# Mutating a nanobody against a putative quinol monooxygenase

The binder covers a mostly helical surface of a putative quinol monooxygenase from Pseudomonadota, together with a neighbouring loop and strand. Hydrophobic side chains mingle here with aspartates and arginines. All structures and binding effects described below are predictions, not measurements.

Target sequence: MSETALTALGVVRAKPGQERELGRRMAALLDPTRAEPGCIAYDLFQSTEDPAVWVLLERWRSAADLDAHVVTDHFAGFLARSDEVLDRPPDNFRLRRWPPDDLRVVS

Starting nanobody: QVQLQESGGGLVQAGGSLRLSCAASGSVSSSDQMGWYRQAPGKQREFVAISIGLFTWEAGSVKGRFTISRDNAKNTVYLQMNSLEPEDTAVYYCNVKKGSDEYWGQGTQVTVSA

Residues are numbered sequentially along each chain, not by an antibody scheme. Each step mutates the incumbent, the best design so far, and is compared with it.

## 1. Positions 31 and 57

The binder receives phenylalanine in place of Ser31 (CDR1) and glutamine in place of Trp57 (CDR2). Ser31 rests against target Ala80, while Trp57 covers target Leu66, Val70, Asn92 and Arg94 and hydrogen-bonds to Asp67.

The variant is predicted to be a far worse binder than the incumbent, with no reliable placement on the target. Crowding at 31 or loss of the broad indole ring could be responsible.

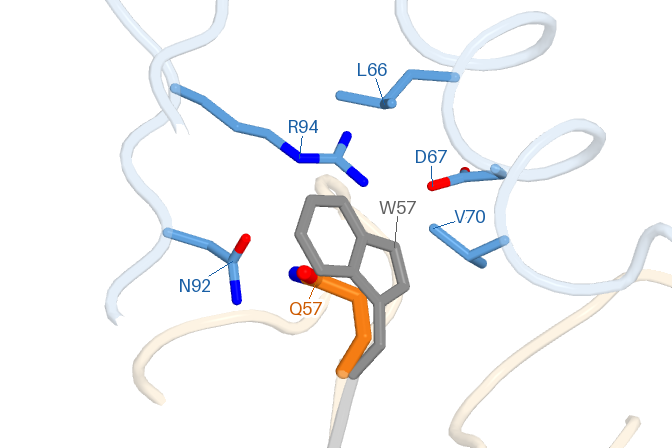
Glutamine in place of Trp57 near target Leu66, Asp67, Val70 and Arg94, with the old side chain gray, the new one orange and target residues blue. Throughout, dashed lines are the polar contacts of just the one model drawn; the text counts only contacts that most of the models share.

## 2. Positions 31 and 55

This step puts leucine in place of Ser31, beside target Ala80, and serine in place of Phe55, a CDR2 residue lying against the target's helical Val70, Phe75 and Leu79.

Modelling suggests that the pair severely hinders recognition, and no dependable complex emerges. Serine probably leaves the hydrophobic patch uncovered, though leucine may share the blame.

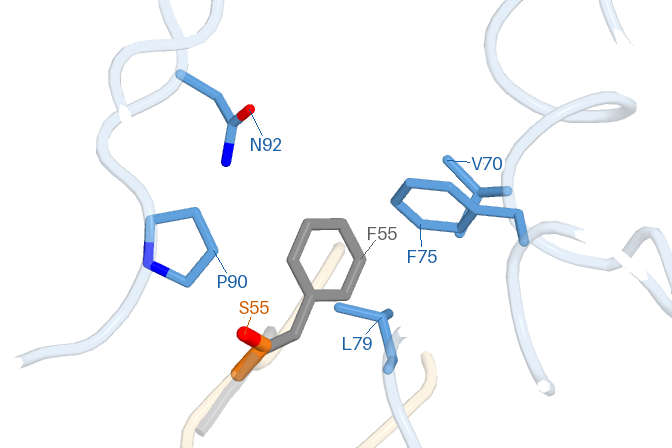
Serine in place of Phe55, with target Val70, Phe75 and Leu79.

## 3. Position 52

The only mutation is phenylalanine in place of Ile52, which sits in CDR2 against target Ala76, Leu79 and Ala80.

Predicted affinity suffers a large loss, and the binder's position becomes uncertain. Both side chains are hydrophobic, so shape is the likely problem: a rigid ring may not fit so close to the helix.

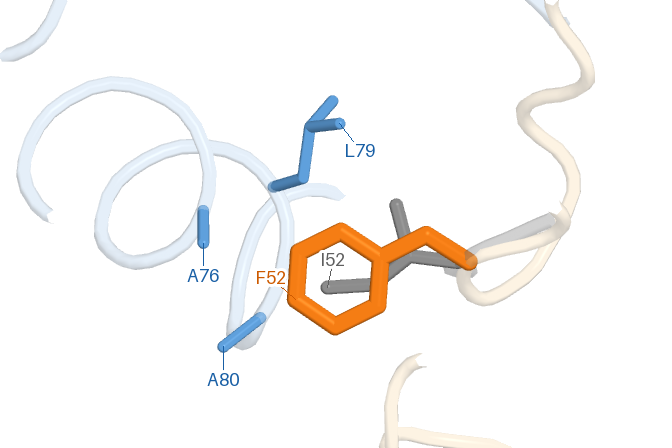
Phenylalanine in place of Ile52, with target Ala76, Leu79 and Ala80.

## 4. Positions 52 and 57

The binder takes tryptophan in place of Ile52 and tyrosine in place of Trp57. The former meets target Ala76, Leu79 and Ala80; the latter spans Leu66, Asp67, Val70, Asn92 and Arg94.

Computed binding goes down sharply, again without a trustworthy arrangement of the chains. Step 3 suggests that a ring at 52 could suffice to explain this, leaving tyrosine's effect unknown.

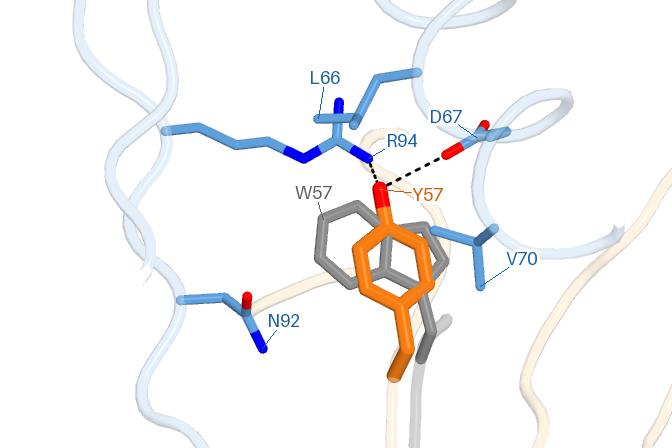
Tyrosine in place of Trp57, with target Leu66, Asp67, Val70 and Arg94.

## 5. Positions 54 and 59

Two CDR2 mutations put tyrosine in place of Leu54, which touches Arg88 and Pro89 in the target's loop, and arginine in place of Ala59, which grazes target Asp67 and Arg94.

This variant is expected to bind worse than the incumbent. Tyr54 keeps the loop contacts and adds target Leu86, and binder Ile50 reaches target Val70, but Arg59 stays marginal. Its charge near target Arg94 may be unfavorable, although the contacts offer no clear explanation.

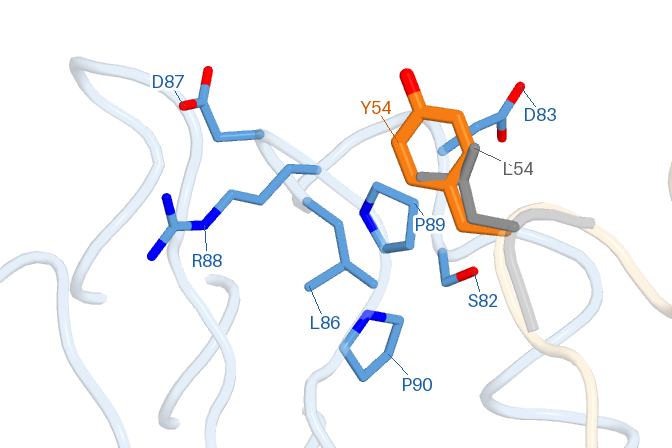
Tyrosine in place of Leu54, with target Leu86, Arg88 and Pro89.

## 6. Positions 54 and 97

Here the binder has arginine in place of Leu54, beside target Arg88 and Pro89, and phenylalanine in place of Lys97, the CDR3 residue that forms a salt bridge with target Asp73.

The model indicates weaker recognition. Arg54 retains the loop contacts and pairs with target Asp83, and binder Phe55 reaches target Pro90, but Phe97 finds no lasting partner. The new salt bridge may not repay loss of the old one.

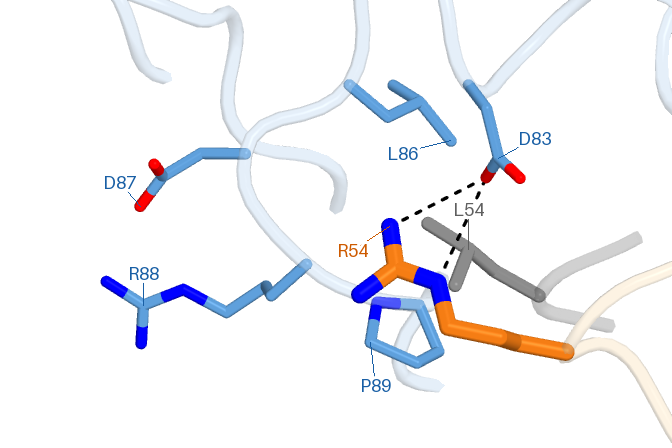
Arginine in place of Leu54, with target Asp83, Arg88 and Pro89.

## 7. Positions 31 and 57

This step puts methionine in place of Ser31, next to target Ala80, and aspartate in place of Trp57, which packs from target Leu66 across to Arg94 and hydrogen-bonds to Asp67.

Predicted affinity is roughly at parity, so the incumbent stays. Met31 touches target Ala80 and Asp83, while Asp57 trades the tryptophan's contacts for a salt bridge with target Arg94. The charge pair, the longer reach at 31, or both may offset the missing ring.

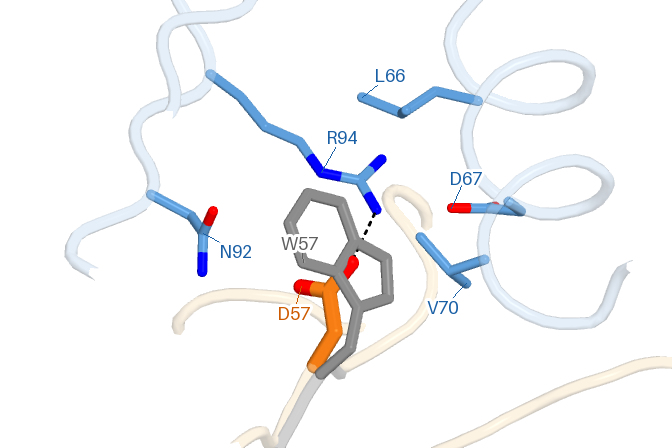
Aspartate in place of Trp57, with target Leu66, Asp67, Val70 and Arg94.

## 8. Position 31

The binder receives asparagine in place of Ser31, whose contact is target Ala80.

Modelled binding goes up, and the variant becomes the incumbent. Asn31 still rests on Ala80 and gains no partner, so the contacts do not explain the improvement. A small amide may simply suit a spot near the target's acidic Asp83.

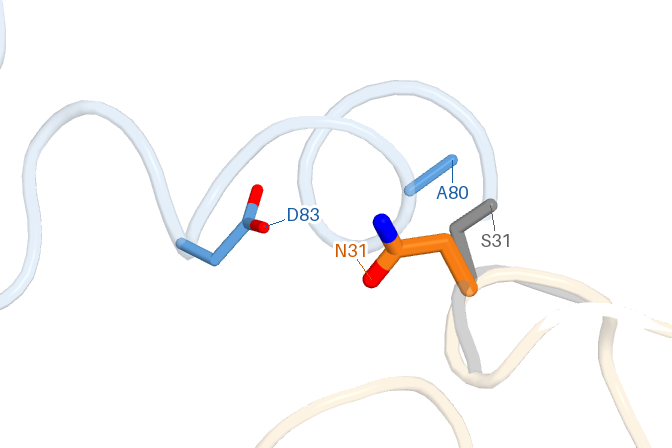
Asparagine in place of Ser31, with target Ala80 and Asp83.

## 9. Positions 52 and 59

The mutations are alanine in place of Ile52, now against target Ala76 and Leu79, and arginine in place of Ala59, at the fringe of target Asp67 and Arg94.

The result is predicted to be a far worse binder, and it cannot be placed with confidence. Arg59 allowed a defined complex in step 5, so lost packing at 52 is the likelier cause, though it is not isolated.

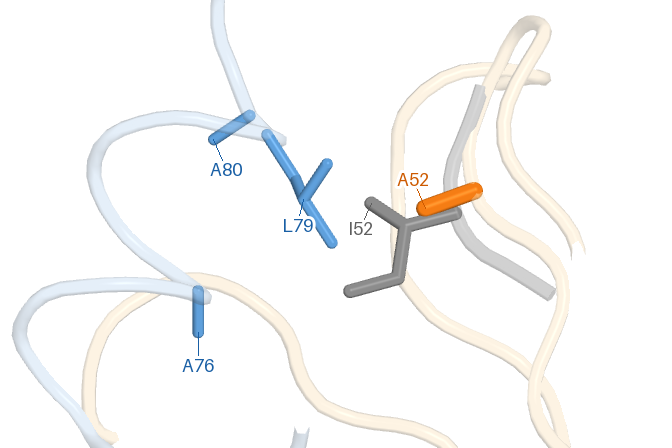
Alanine in place of Ile52, with target Ala76, Leu79 and Ala80.

## 10. Positions 33 and 53

The binder takes arginine in place of Gln33 (CDR1), which only brushes target Ala76, and alanine in place of Gly53 (CDR2), which has no consistent contact.

Modelling suggests enhanced recognition, and both mutations are carried forward. Arg33 hydrogen-bonds to the backbone of target Val71, Ala53 lightly touches target Leu79 and Ser82, and binder Ile52 shifts from target Ala76 to Ala80. Arginine's reach or a stiffer CDR2 could account for the gain.

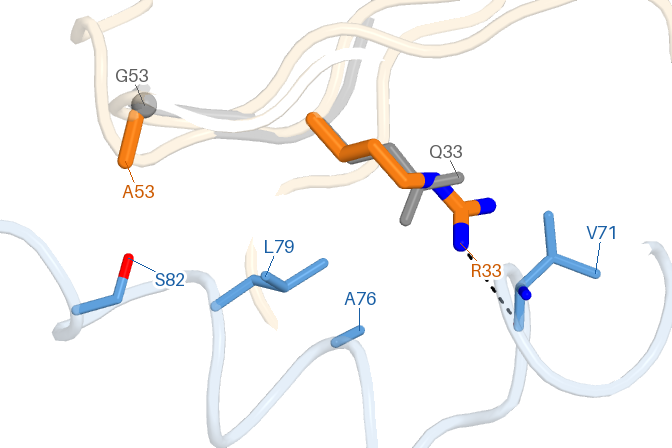
Arginine in place of Gln33 and alanine in place of Gly53, with target Val71, Ala76, Leu79 and Ser82.

## 11. Positions 50 and 97

This step puts tryptophan in place of Ile50, a CDR2 residue against target Val70 and Val71, and asparagine in place of Lys97, the partner of target Asp73.

The computed loss of affinity is large, and no convincing complex remains. Step 6 kept a defined complex without Lys97, which points toward crowding by Trp50, perhaps compounded by the missing charge.

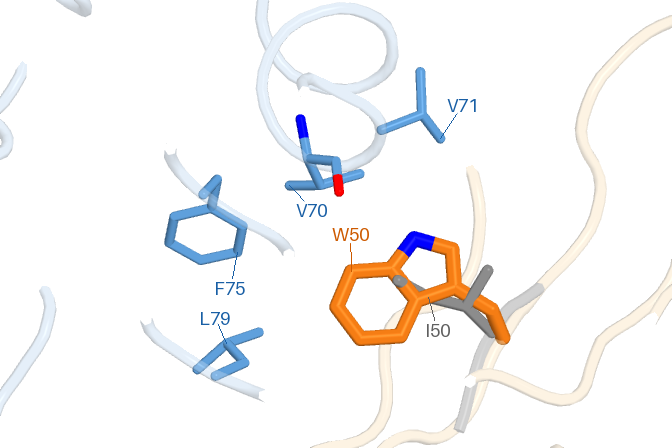
Tryptophan in place of Ile50, with target Val70, Val71, Phe75 and Leu79.

## 12. Positions 56 and 59

In CDR2, the binder receives asparagine in place of Thr56, which makes no regular contact, and isoleucine in place of Ala59, which skims target Asp67 and Arg94.

Predicted binding rises, making this the incumbent. Ile59 packs against target Asp67, while Asn56 remains unengaged. Binder Asn31 gains a hydrogen bond to target Asp83, Arg33 loses its bond to target Val71, and framework Lys63 is no longer close to the like charge of target Arg94. A small reseating may underlie the gain, but neither mutation can be credited alone.

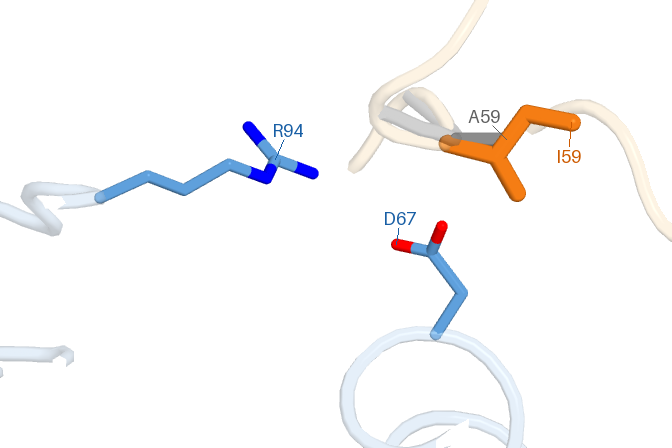
Isoleucine in place of Ala59, with target Asp67 and Arg94.

## 13. Position 31

The mutation is isoleucine in place of Asn31, which touches target Ala80 and hydrogen-bonds to Asp83.

The variant is expected to bind far worse than the incumbent. Ile31 makes no steady contact. Binder Ile50 and Leu54 lose target Val70 and Leu86, respectively, while Arg33 and Ile52 settle on target Ala76 and Phe55 reaches Pro90. Isoleucine cannot replace the hydrogen bond, and its branched shape may fit poorly where flexible methionine was accommodated.

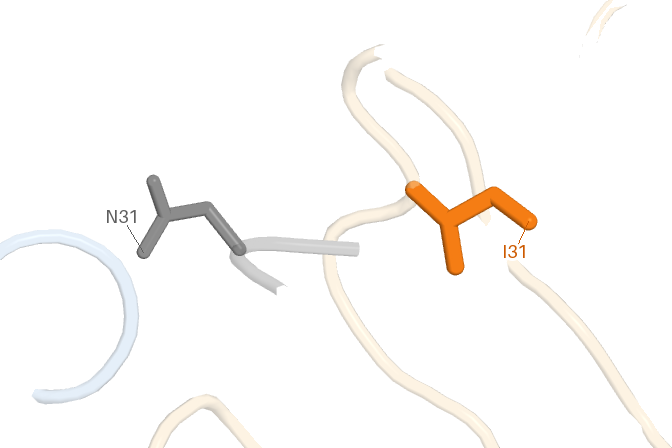
Isoleucine in place of Asn31, with the old binder laid onto the new pose and no target residue close enough to draw.

## 14. Position 54

The binder has glutamine in place of Leu54, which now lies against target Leu86, Arg88 and Pro89.

The model suggests little effect on recognition, and the incumbent is kept. Gln54 preserves packing with Arg88 and Pro89 and hydrogen-bonds to the Leu86 backbone, while binder Asn31 loses its bond to target Asp83. These changes may roughly cancel.

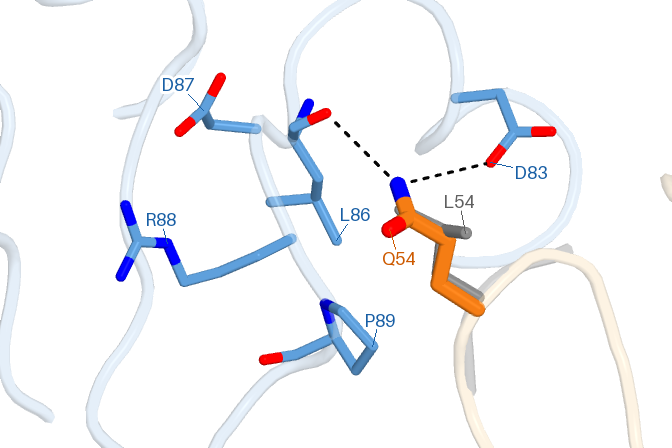
Glutamine in place of Leu54, with target Leu86, Arg88 and Pro89.

## 15. Position 55

This step puts glutamine in place of Phe55, which covers target Val70, Phe75 and Leu79.

Predicted affinity falls steeply, and the binder has no well-defined position. This single mutation supports the reading of step 2: a polar side chain appears to be a poor substitute for a ring on this hydrophobic patch.

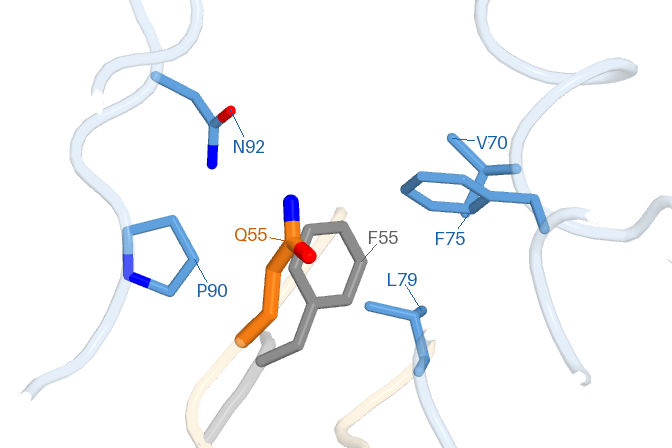
Glutamine in place of Phe55, with target Val70, Phe75 and Leu79.

## 16. Positions 54 and 57

The binder takes phenylalanine in place of both Leu54 and Trp57. Leu54 meets the target's loop at Leu86, Arg88 and Pro89, and Trp57 engages target Leu66, Asp67, Val70, Asn92 and Arg94.

Computed binding drops a long way. Phe54 adds target Asp83, but Phe57 touches only Asp67 and Val70, without a hydrogen bond. Also lost are binder Glu58's backbone hydrogen bond with target Arg94, Lys97's salt bridge, and Ile50's contact with target Val71. The smaller ring at 57 may loosen the interface, though Phe54 could also displace it.

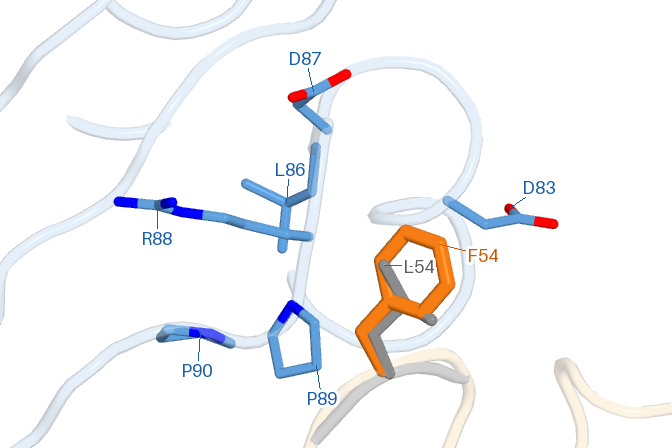
Phenylalanine in place of Leu54, with target Asp83, Leu86, Arg88 and Pro89.

## 17. Positions 52 and 59

The mutations are leucine in place of Ile52, against target Leu79 and Ala80, and methionine in place of Ile59, against target Asp67.

The variant is modelled as a far worse binder. Leu52 adds target Ala76, while Met59 only grazes Asp67 and Arg94. Binder Arg33 regains its bond to target Val71 and Phe55 reaches Pro90, but Asn31, Ile50 and Leu54 lose target Asp83, Val71 and Leu86, respectively. Even conservative changes of shape seem able to shift the binder unfavorably.

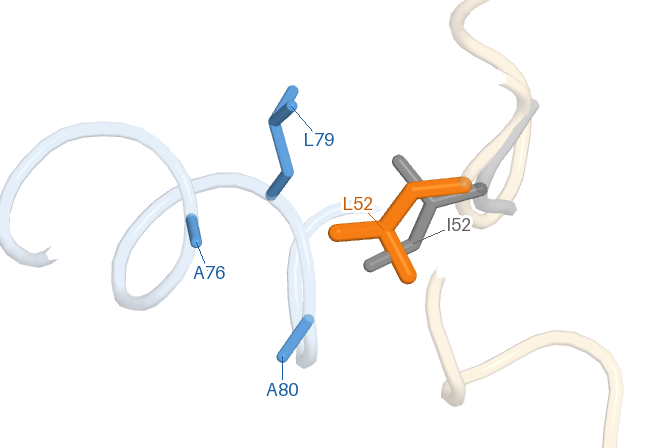
Leucine in place of Ile52, with target Ala76, Leu79 and Ala80.

## 18. Position 33

The binder receives asparagine in place of Arg33, now only lightly touching target Val71 and Ala76.

Modelling suggests that this greatly hinders recognition. Asn33 just brushes Ala76. Binder Ile50 and Leu54 lose target Val70 and Leu86, while Ile52 and Phe55 gain Ala76 and Pro90, much as in step 13. Arginine's sparse contacts do not explain so large an effect; its length or its charge on an acidic surface may help orient the binder.

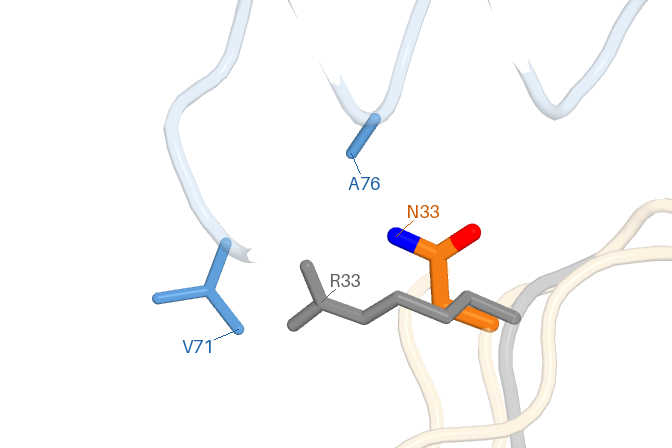
Asparagine in place of Arg33, with target Val71 and Ala76.

## What the target wants from a binder

The best design is the incumbent from step 12, carrying Asn31, Arg33, Ala53, Asn56 and Ile59. It is predicted to bind far better than the starting nanobody, through a confidently modelled interface.

Final nanobody: QVQLQESGGGLVQAGGSLRLSCAASGSVSSNDRMGWYRQAPGKQREFVAISIALFNWEIGSVKGRFTISRDNAKNTVYLQMNSLEPEDTAVYYCNVKKGSDEYWGQGTQVTVSA

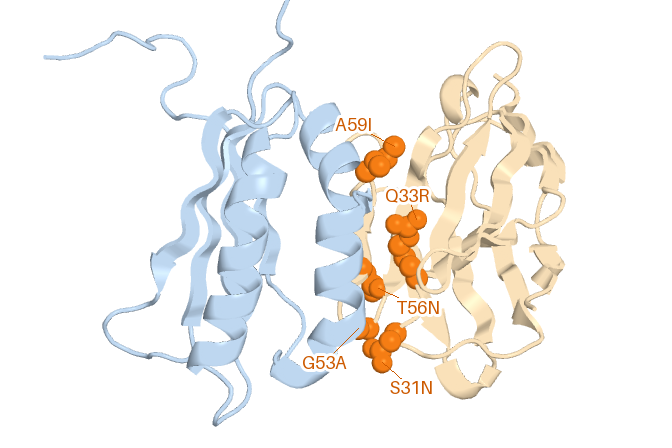
The whole final complex, with the target pale blue, the binder pale orange and side chains that differ from the start as orange spheres.

The predictions favor a closely fitted hydrophobic centre on the target's helical surface. Binder Phe55 covers target Val70, Phe75 and Leu79, Ile52 fits against Leu79 and Ala80, and Ile50 and framework Phe47 meet Val71. Binder Trp57 bridges helix and strand, although aspartate, paired with target Arg94, is tolerated there alongside Met31. Leucine and glutamine serve about equally at binder position 54, against the target's loop.

Around this centre, the predictions favor a small amide at binder position 31 near target Asp83, and arginine over asparagine at 33. The best design also keeps binder Lys97 opposite target Asp73, Ile59 against Asp67, and backbone hydrogen bonds from Glu58 and Gly60 to target Arg94 and Asp67, though none of these is tested alone.

The clearest things to avoid in the binder are a ring at 52, a polar residue at 55, isoleucine at 31 and asparagine at 33. Other replacements of Ile52, tryptophan at 50, rings at 54, smaller rings at 57, arginine at 59 and removal of Lys97 appear only in paired mutations, all predicted to weaken binding, and so warrant caution.